# Mutating a nanobody against an NlpC/P60 domain

The target was an NlpC/P60 domain-containing protein from Candidatus Yanofskybacteria, possibly represented here by a single domain. The binder was a nanobody of 120 residues, numbered sequentially along its chain.

Target sequence: MLKLLFKKNYLTQIENSAKGENHLFRNFYIEKQGEIEDSLEDGRNSCAVMVSYILYSFNSLLEFLGKKRWIRFIHMTVISTEKDMIENGWHEIKEVKPGAVIIWEEKIGRWDNLLHRHIGFYVGDGMAISNDSKGKGFPFRHPVEQPSTIDTAPRKVKKILWHPILDD

Starting binder: QVQLVESGGGLVQAGGSLRLSCAASGSDLSIYQMGWYRQAPGKQREVVATSADDYDAYYADSVKGRFTISRDNDKNTVDLQMNNLKPEDTADYYCRAVGYVGTFFKVDYWGQGTQVTVSS

Co-folded model of the target and the binder:
Amino acid sequence: MLKLLFKKNYLTQIENSAKGENHLFRNFYIEKQGEIEDSLEDGRNSCAVMVSYILYSFNSLLEFLGKKRWIRFIHMTVISTEKDMIENGWHEIKEVKPGAVIIWEEKIGRWDNLLHRHIGFYVGDGMAISNDSKGKGFPFRHPVEQPSTIDTAPRKVKKILWHPILDD
Amino acid sequence: QVQLVESGGGLVQAGGSLRLSCAASGSDLSIYQMGWYRQAPGKQREVVATSADDYDAYYADSVKGRFTISRDNDKNTVDLQMNNLKPEDTADYYCRAVGYVGTFFKVDYWGQGTQVTVSS
Repeated sequence: MLKLLFKKNYLTQIENSAKGENHLFRNFYIEKQGEIEDSLEDGRNSCAVMVSYILYSFNSLLEFLGKKRWIRFIHMTVISTEKDMIENGWHEIKEVKPGAVIIWEEKIGRWDNLLHRHIGFYVGDGMAISNDSKGKGFPFRHPVEQPSTIDTAPRKVKKILWHPILDD
Repeated sequence: QVQLVESGGGLVQAGGSLRLSCAASGSDLSIYQMGWYRQAPGKQREVVATSADDYDAYYADSVKGRFTISRDNDKNTVDLQMNNLKPEDTADYYCRAVGYVGTFFKVDYWGQGTQVTVSS
């Protein structure tokens, strides 16, 4: 009997995104008034792109399984990522479980003085994977309460999102 | 293109109140993170308060309980109510709008500022 292990592939891709120095989500170039600009600021604004990109990559497998897409687009902001996820069957839950998407409370950005939420994945045993936006600028594994290599003050979890396909 | 114009600054005695207003033209403010920032002479510009539709309002610790940010989407304005003002609140106050035009183009607009002076 052949069986596709959807959840195992999802969790494995999340873990692998934080192996080594993964720069896949680091940069996104635009031109504005004749000047080239990196809208992700060399990984300083990459947490939403990391999450939305990983979720988006599973849309093809979901289509093969005859299931609704997880997300319509990749996104540059936490707010747009969350909205798209909710529109595509993600919902809030009260307790973390492996594969949940975590949204952390707002903090003022070190480089831009803007209020930012943070977003990442719960991977079990009190650990999460998210982009190190204030520090190294690529995904890393960390305690849920400390999503930065630089800013060690605890950061509160604000929302936890789950998709029913992960219940299997 | 968004234009932001601040008003309501002035001279006030310590313990007094002021209400700053930021009027926008050229776009609907509801799609932006709006904020009030301030810069005292010789200091770095710092965040005072921010608001977006899906966020709880953020306040700097130095102003919590004294300042309130509010939006009026019908008037396309963002206001900062400042109560129990202290001399250390003396600064130029700036309105800022940050968001995306289309999916990929971050924009960051500033007003020209309004001066607040709190005398002891």

The site mixed hydrophobic and charged surfaces. Target Ile108, Leu114 and Leu115 lay in strands, Ile79 in a helix, and Phe28 and Met76 in loops. Its charged residues included Glu106, Asp112, Arg117 and Lys158. The nanobody met this surface with its three complementarity-determining regions (CDRs) and part of its framework.

All structures and outcomes here were computed, not measured. Each step tested one mutation against the baseline, the best design up to that point.

## 1. Tyr100 to Lys

Mutating Tyr100 to Lys in the binder's CDR3 was expected to lower affinity sharply. The tyrosine had rested against target Met76 and Thr77, whereas the variant could not be placed reliably. A flexible, charged chain was probably a poor substitute for a broad ring on this uncharged patch. Tyrosine was kept.

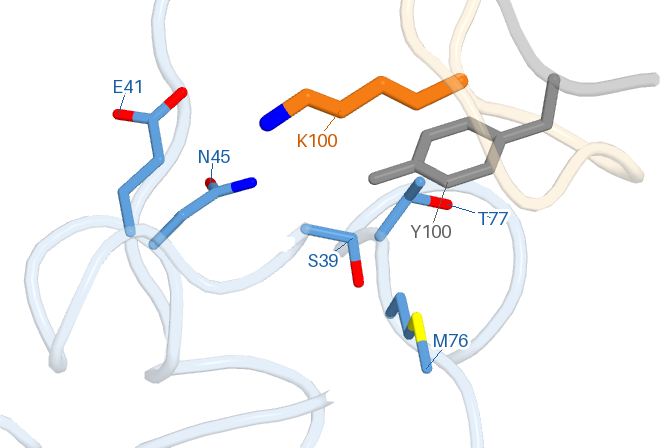
Tyr100 (gray) to Lys (orange), with target Ser39, Glu41, Asn45, Met76 and Thr77 in blue. Here and below, any dashes link polar atoms that lie close in one sampled model; the text follows the consensus of the predictions, so the two can differ.

## 2. Asp54 to Glu

Predicted binding for the Asp54 to Glu variant was weaker than for the baseline. In CDR2, the backbone of Asp54 had hydrogen-bonded to target Arg117, but glutamate found no lasting partner. Binder Tyr55 lost contact with target Glu106 and Arg117, while binder Asp56 paired with Arg117 and approached the like-charged Glu106. The extra methylene apparently unsettled the loop, and the mutation was dropped.

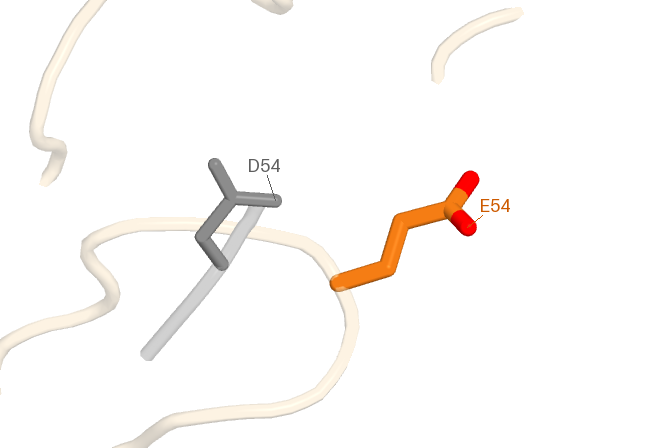
Asp54 to Glu, with the old binder superposed on the new pose and no target residue near enough to draw.

## 3. Tyr55 to Arg

Introducing Arg in place of Tyr55 lowered predicted binding. This CDR2 ring had lain against target Ile79, Glu106 and Arg117. Arginine gave up those contacts and sat near target Lys159, suggesting repulsion between positive charges. Binder Asp56 again paired with target Arg117 and neared Glu106. The baseline stood.

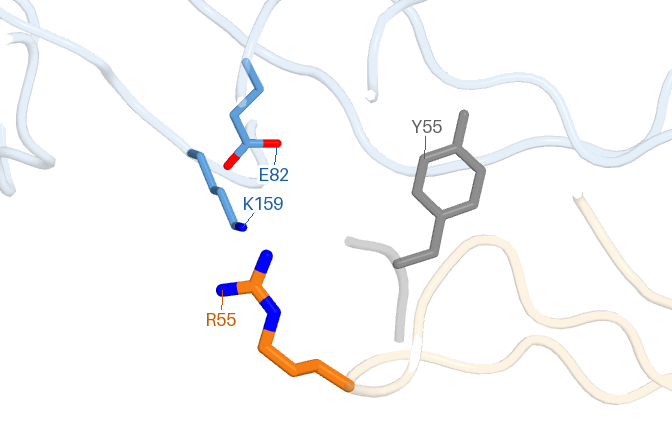
Tyr55 to Arg, with the old binder superposed on the new pose beside target Glu82 and Lys159.

## 4. Gln33 to Ser

In terms of modelled binding, Gln33 to Ser was a large setback. The CDR1 glutamine had both touched target Leu115 and hydrogen-bonded to its backbone. With serine, no dependable binding geometry emerged. Serine can also form hydrogen bonds, but it was probably too short to reach the same strand. Glutamine stayed.

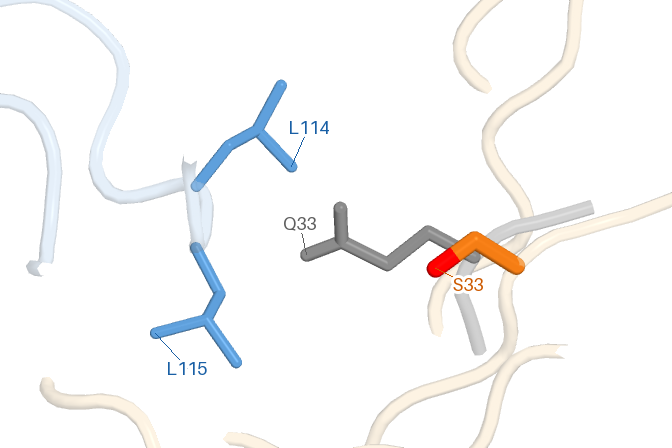
Gln33 to Ser, with target Leu114 and Leu115.

## 5. Tyr55 to Met

With Tyr55 mutated to Met, the binder was predicted to bind about as strongly as before. Methionine preserved the contacts with target Ile79, Glu106 and Arg117 and also reached Leu115, while binder Lys106 gained a salt bridge to target Glu41. An aromatic ring thus seemed dispensable here, but the mutation offered no clear advantage and was not adopted.

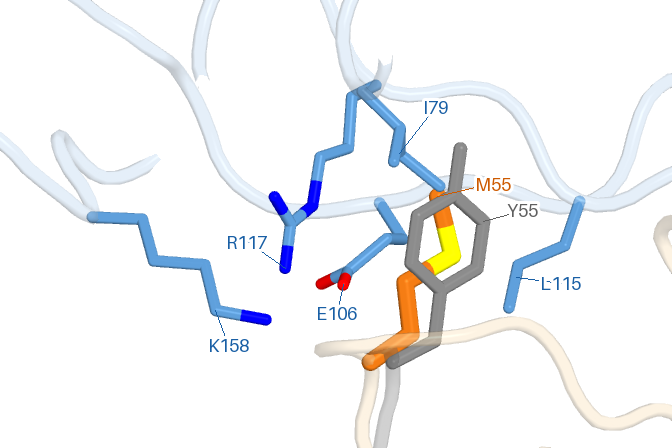
Tyr55 to Met, with target Ile79, Glu106, Leu115, Arg117 and Lys158.

## 6. Tyr58 to Asp

Within CDR2, the Tyr58 to Asp change greatly decreased predicted affinity. Tyrosine had covered target Ile108 and Leu115, and the variant had no trustworthy placement. A short carboxylate offers little surface to such aliphatic side chains and is costly to strip of water, which may explain the loss. Tyr58 remained.

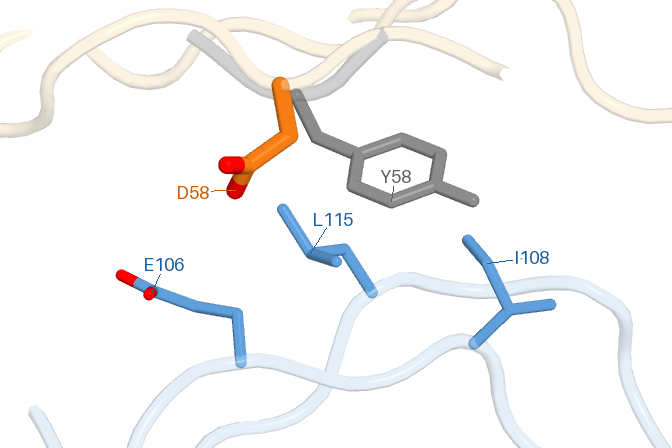
Tyr58 to Asp, with the variant superposed on the earlier pose beside target Glu106, Ile108 and Leu115.

## 7. Phe105 to Lys

Phe105 to Lys in the binder was expected to reduce affinity. The CDR3 phenylalanine had leaned on target Ile30, while lysine merely grazed target Lys32. Giving up a hydrophobic contact for a glancing approach to another lysine was the likely cost, and the mutation was set aside.

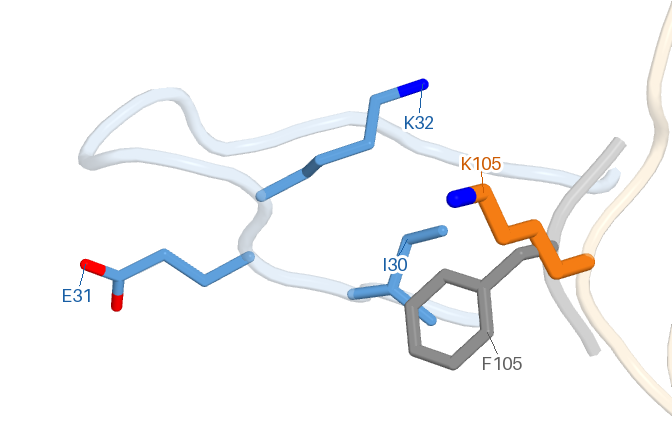
Phe105 to Lys, with target Ile30, Glu31 and Lys32.

## 8. Phe104 to Glu

Computed binding for the Phe104 to Glu variant fell far below the baseline. This CDR3 ring had nestled against target Phe28 and Met76, and the glutamate variant yielded no convincing complex. Aromatic and sulfur-containing side chains pair well with a phenyl ring, so a charge was presumably ill suited to this patch. Phenylalanine was retained.

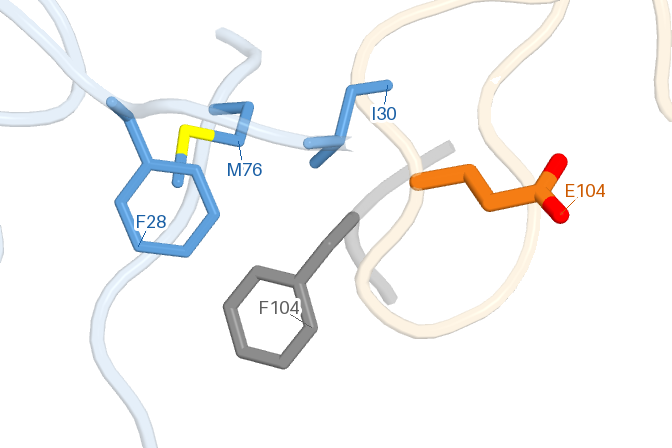
Phe104 to Glu, with the variant superposed on the earlier pose beside target Phe28, Ile30 and Met76.

## 9. Tyr58 to Met

Introducing Met in place of Tyr58 lowered predicted binding steeply. Without the ring that had met target Ile108 and Leu115, the binder's position again became uncertain. Since nonpolar methionine shared the fate of aspartate, hydrophobicity alone seemed insufficient, and tyrosine's flat, rigid shape may have mattered. The baseline was unchanged.

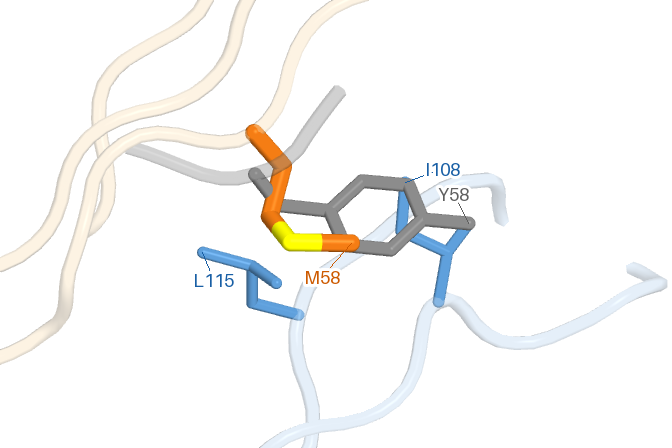
Tyr58 to Met, with target Ile108 and Leu115.

## 10. Thr103 to Val

For predicted binding, Thr103 to Val was neither a clear gain nor a clear loss. The CDR3 threonine had brushed target Ile74 and Met76, and valine made similarly faint contact with these and His75. The two side chains are nearly the same shape, and the hydroxyl apparently contributed little. Threonine stayed.

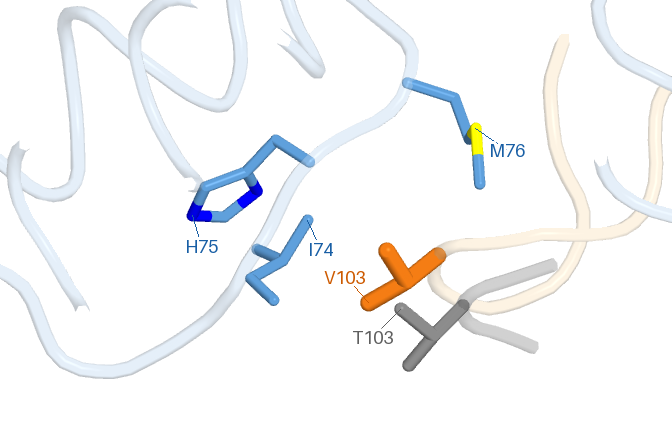
Thr103 to Val, with target Ile74, His75 and Met76.

## 11. Lys106 to Ala

With Lys106 mutated to Ala, the binder was expected to bind much less strongly. The CDR3 lysine had formed a salt bridge with target Asp112 and, through its backbone, a hydrogen bond to target Lys32. The variant could not be positioned with confidence. Because alanine retains the backbone groups, the missing charge or length was the likelier cause. Lysine was kept.

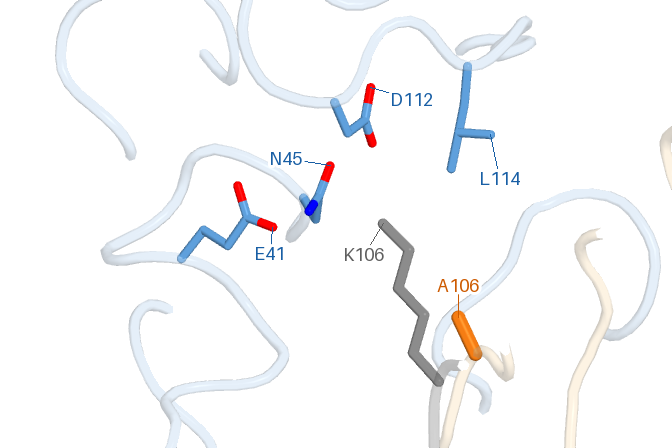
Lys106 to Ala, with target Glu41, Asn45, Asp112 and Leu114.

## 12. Asp53 to Glu

Within CDR2, the Asp53 to Glu change increased predicted affinity. Aspartate had made no consistent contact, whereas glutamate formed a salt bridge with Lys83 on a target helix. One extra methylene probably brought the same charge within reach, in contrast to the identical substitution at neighboring position 54. This variant became the baseline.

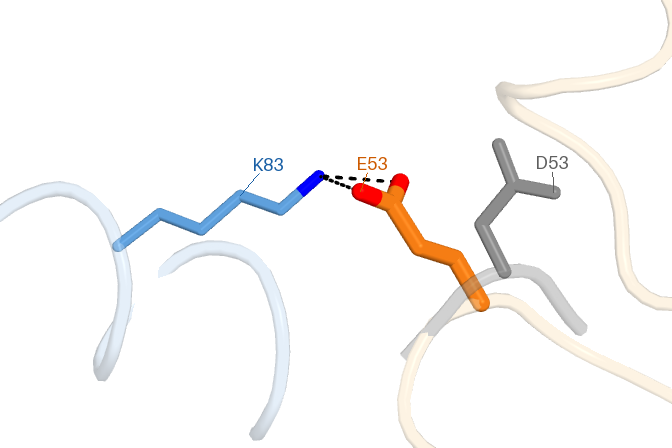
Asp53 to Glu, with target Lys83.

## 13. Tyr100 to Asn

Tyr100 to Asn, made in the binder carrying Glu53, was expected to lower affinity. Contact with target Met76 and Thr77 dwindled to a light touch on Thr77. Binder Thr103 gained contact with target Phe73, but binder Gln33 parted from target Leu114. As with lysine, the loss of the ring's broad surface was a plausible cause. The mutation was discarded.

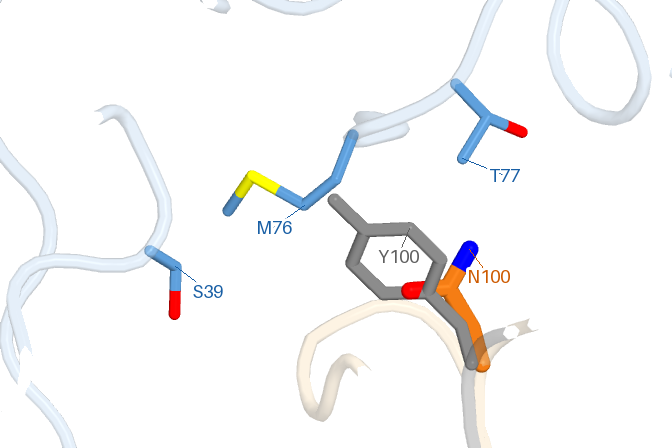
Tyr100 to Asn, with target Ser39, Met76 and Thr77.

## 14. Tyr55 to Lys

Modelled binding for the Tyr55 to Lys variant was weaker than for the baseline. Tyrosine had contacted target Ile79, Glu106, Leu115 and Arg117, while lysine held on to nothing. Binder Gln33 also lost target Leu114, and binder Asp54 lost its backbone hydrogen bond to Arg117. Together with step 3, this suggested that a cation was unwelcome near the target's basic residues. Tyrosine remained.

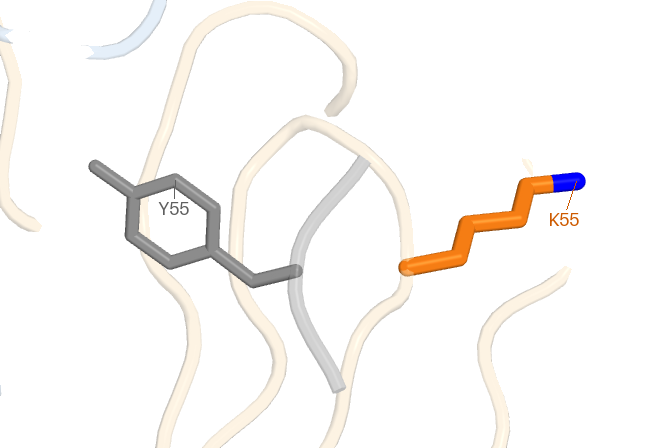
Tyr55 to Lys, with the old binder superposed on the new pose and no target residue in drawing range.

## 15. Asp28 to Ile

Introducing Ile in place of Asp28 raised predicted binding. Neither residue at this CDR1 position engaged the target steadily, so direct contacts did not explain the gain. Elsewhere, binder Tyr32 settled against target Thr77 and Ile79, and binder Glu53 also met Ile79. Binder Tyr100 left target Met76 and Thr77, and binder Asp54 lost its backbone bond to target Arg117. A shift in how the loops sat may have been responsible. Ile28 joined Glu53 in the baseline.

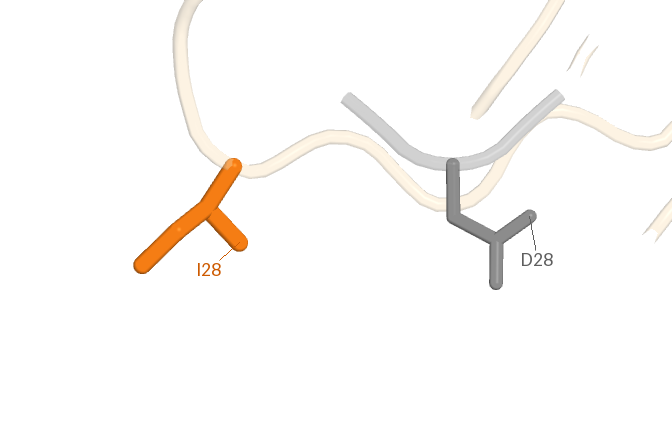
Asp28 to Ile, with the old binder superposed on the new pose and no target residue near enough to draw.

## 16. Lys106 to Tyr

In terms of computed binding, Lys106 to Tyr was a setback. In this baseline, lysine only skimmed target Lys32 and His116. Tyrosine made a hydrogen bond to target Asp112, but a salt bridge between binder Asp54 and target Arg117 disappeared. Alanine and tyrosine both removed a positive charge near Asp112, which may have been useful even without a persistent ion pair. Lysine stayed.

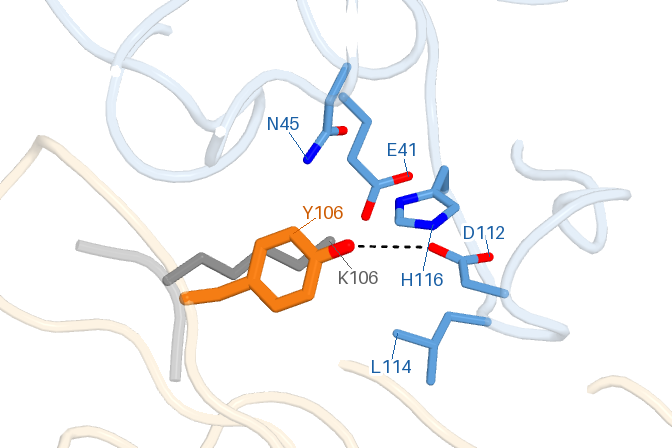
Lys106 to Tyr, with target Glu41, Asn45, Asp112, Leu114 and His116.

## 17. Tyr55 to Glu

With Tyr55 mutated to Glu, the binder was predicted to bind roughly as well as the baseline. Glutamate kept none of the ring's contacts with target Ile79, Glu106, Leu115 and Arg117. Binder Glu53 also lost Ile79, and binder Asp56 its backbone bond to Glu106, while binder Lys106 gained contact with target Thr77. The contacts alone did not explain this tolerance, though longer-range attraction to the target's basic residues may have compensated. The mutation was not carried forward.

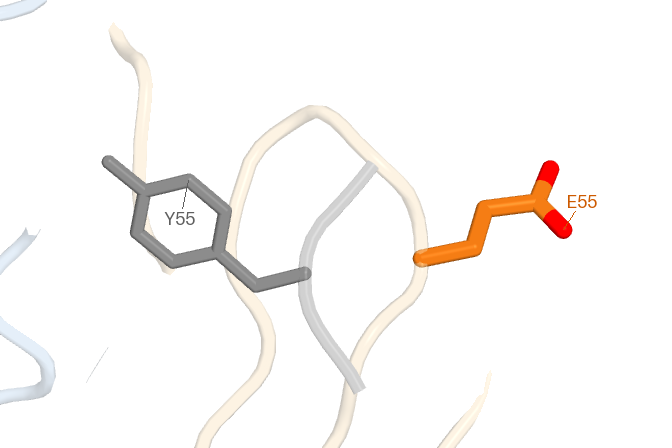
Tyr55 to Glu, with the old binder superposed on the new pose and no target residue in drawing range.

## 18. Thr50 to Met

Within CDR2, the Thr50 to Met change decreased predicted affinity. Both side chains lay against target Leu115. Binder Asp54 regained its backbone bond to target Arg117, but binder Tyr55 lost target Ile79. The longer side chain may have nudged the loop out of position, and threonine was retained.

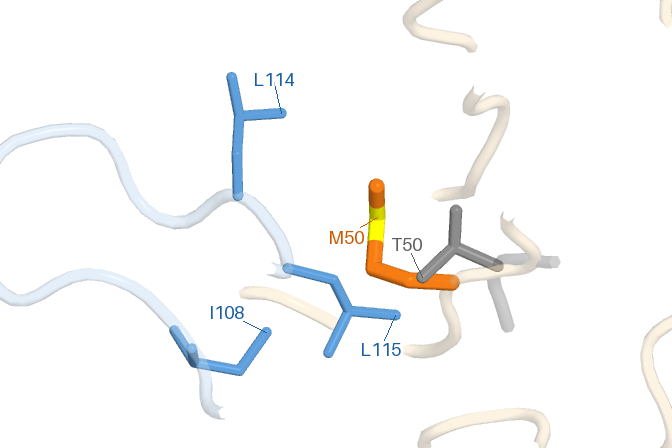
Thr50 to Met, with target Ile108, Leu114 and Leu115.

## The resulting design and the target's preferences

The best design carried two mutations, Asp28 to Ile and Asp53 to Glu. Its predicted binding was far better than that of the starting nanobody, and its interface was modelled with confidence.

Final binder: QVQLVESGGGLVQAGGSLRLSCAASGSILSIYQMGWYRQAPGKQREVVATSAEDYDAYYADSVKGRFTISRDNDKNTVDLQMNNLKPEDTADYYCRAVGYVGTFFKVDYWGQGTQVTVSS

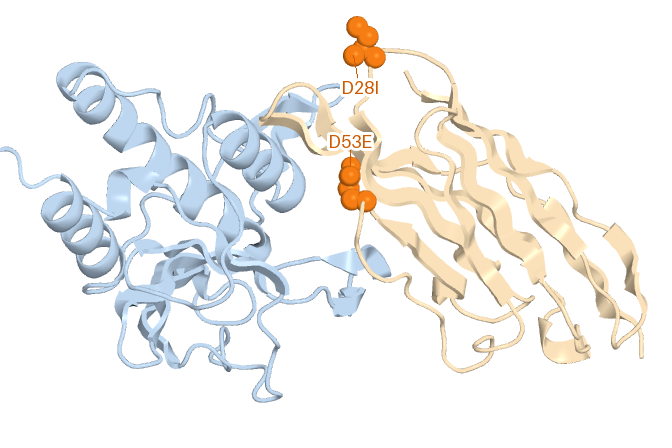
The whole final complex, with the target pale blue, the binder pale orange and the side chains of Ile28 and Glu53 as orange spheres.

The predictions favored aromatic side chains on the target's hydrophobic patches: binder Tyr58 on Ile108 and Leu115, binder Phe104 on Phe28 and Met76, and binder Phe105 on Ile30. Tyrosine was also preferred at position 100, although it was tested before it shifted to target Ser80. Binder Gln33, Tyr37 and Arg96 hydrogen-bonded to the target backbone at Leu115, Asn113 and Asp112, respectively. Of these three, only Gln33 was mutated, and its reach appeared important.

In CDR2, the favored design set acidic residues against the target's basic ones, with Glu53 reaching target Lys83, Asp54 pairing with target Arg117 and Lys159, and Asp56 with target Lys158. Position 55 accepted tyrosine, methionine or glutamate. Elsewhere, lysine was preferred at 106, and isoleucine over aspartate at 28, apparently for an indirect reason.

The predictions disfavored positive charge at binder position 55, longer side chains at 50 and 54, truncation at 33 and 106, and charged or small polar replacements for the rings at 58, 100, 104 and 105. At position 58, even methionine was a poor substitute.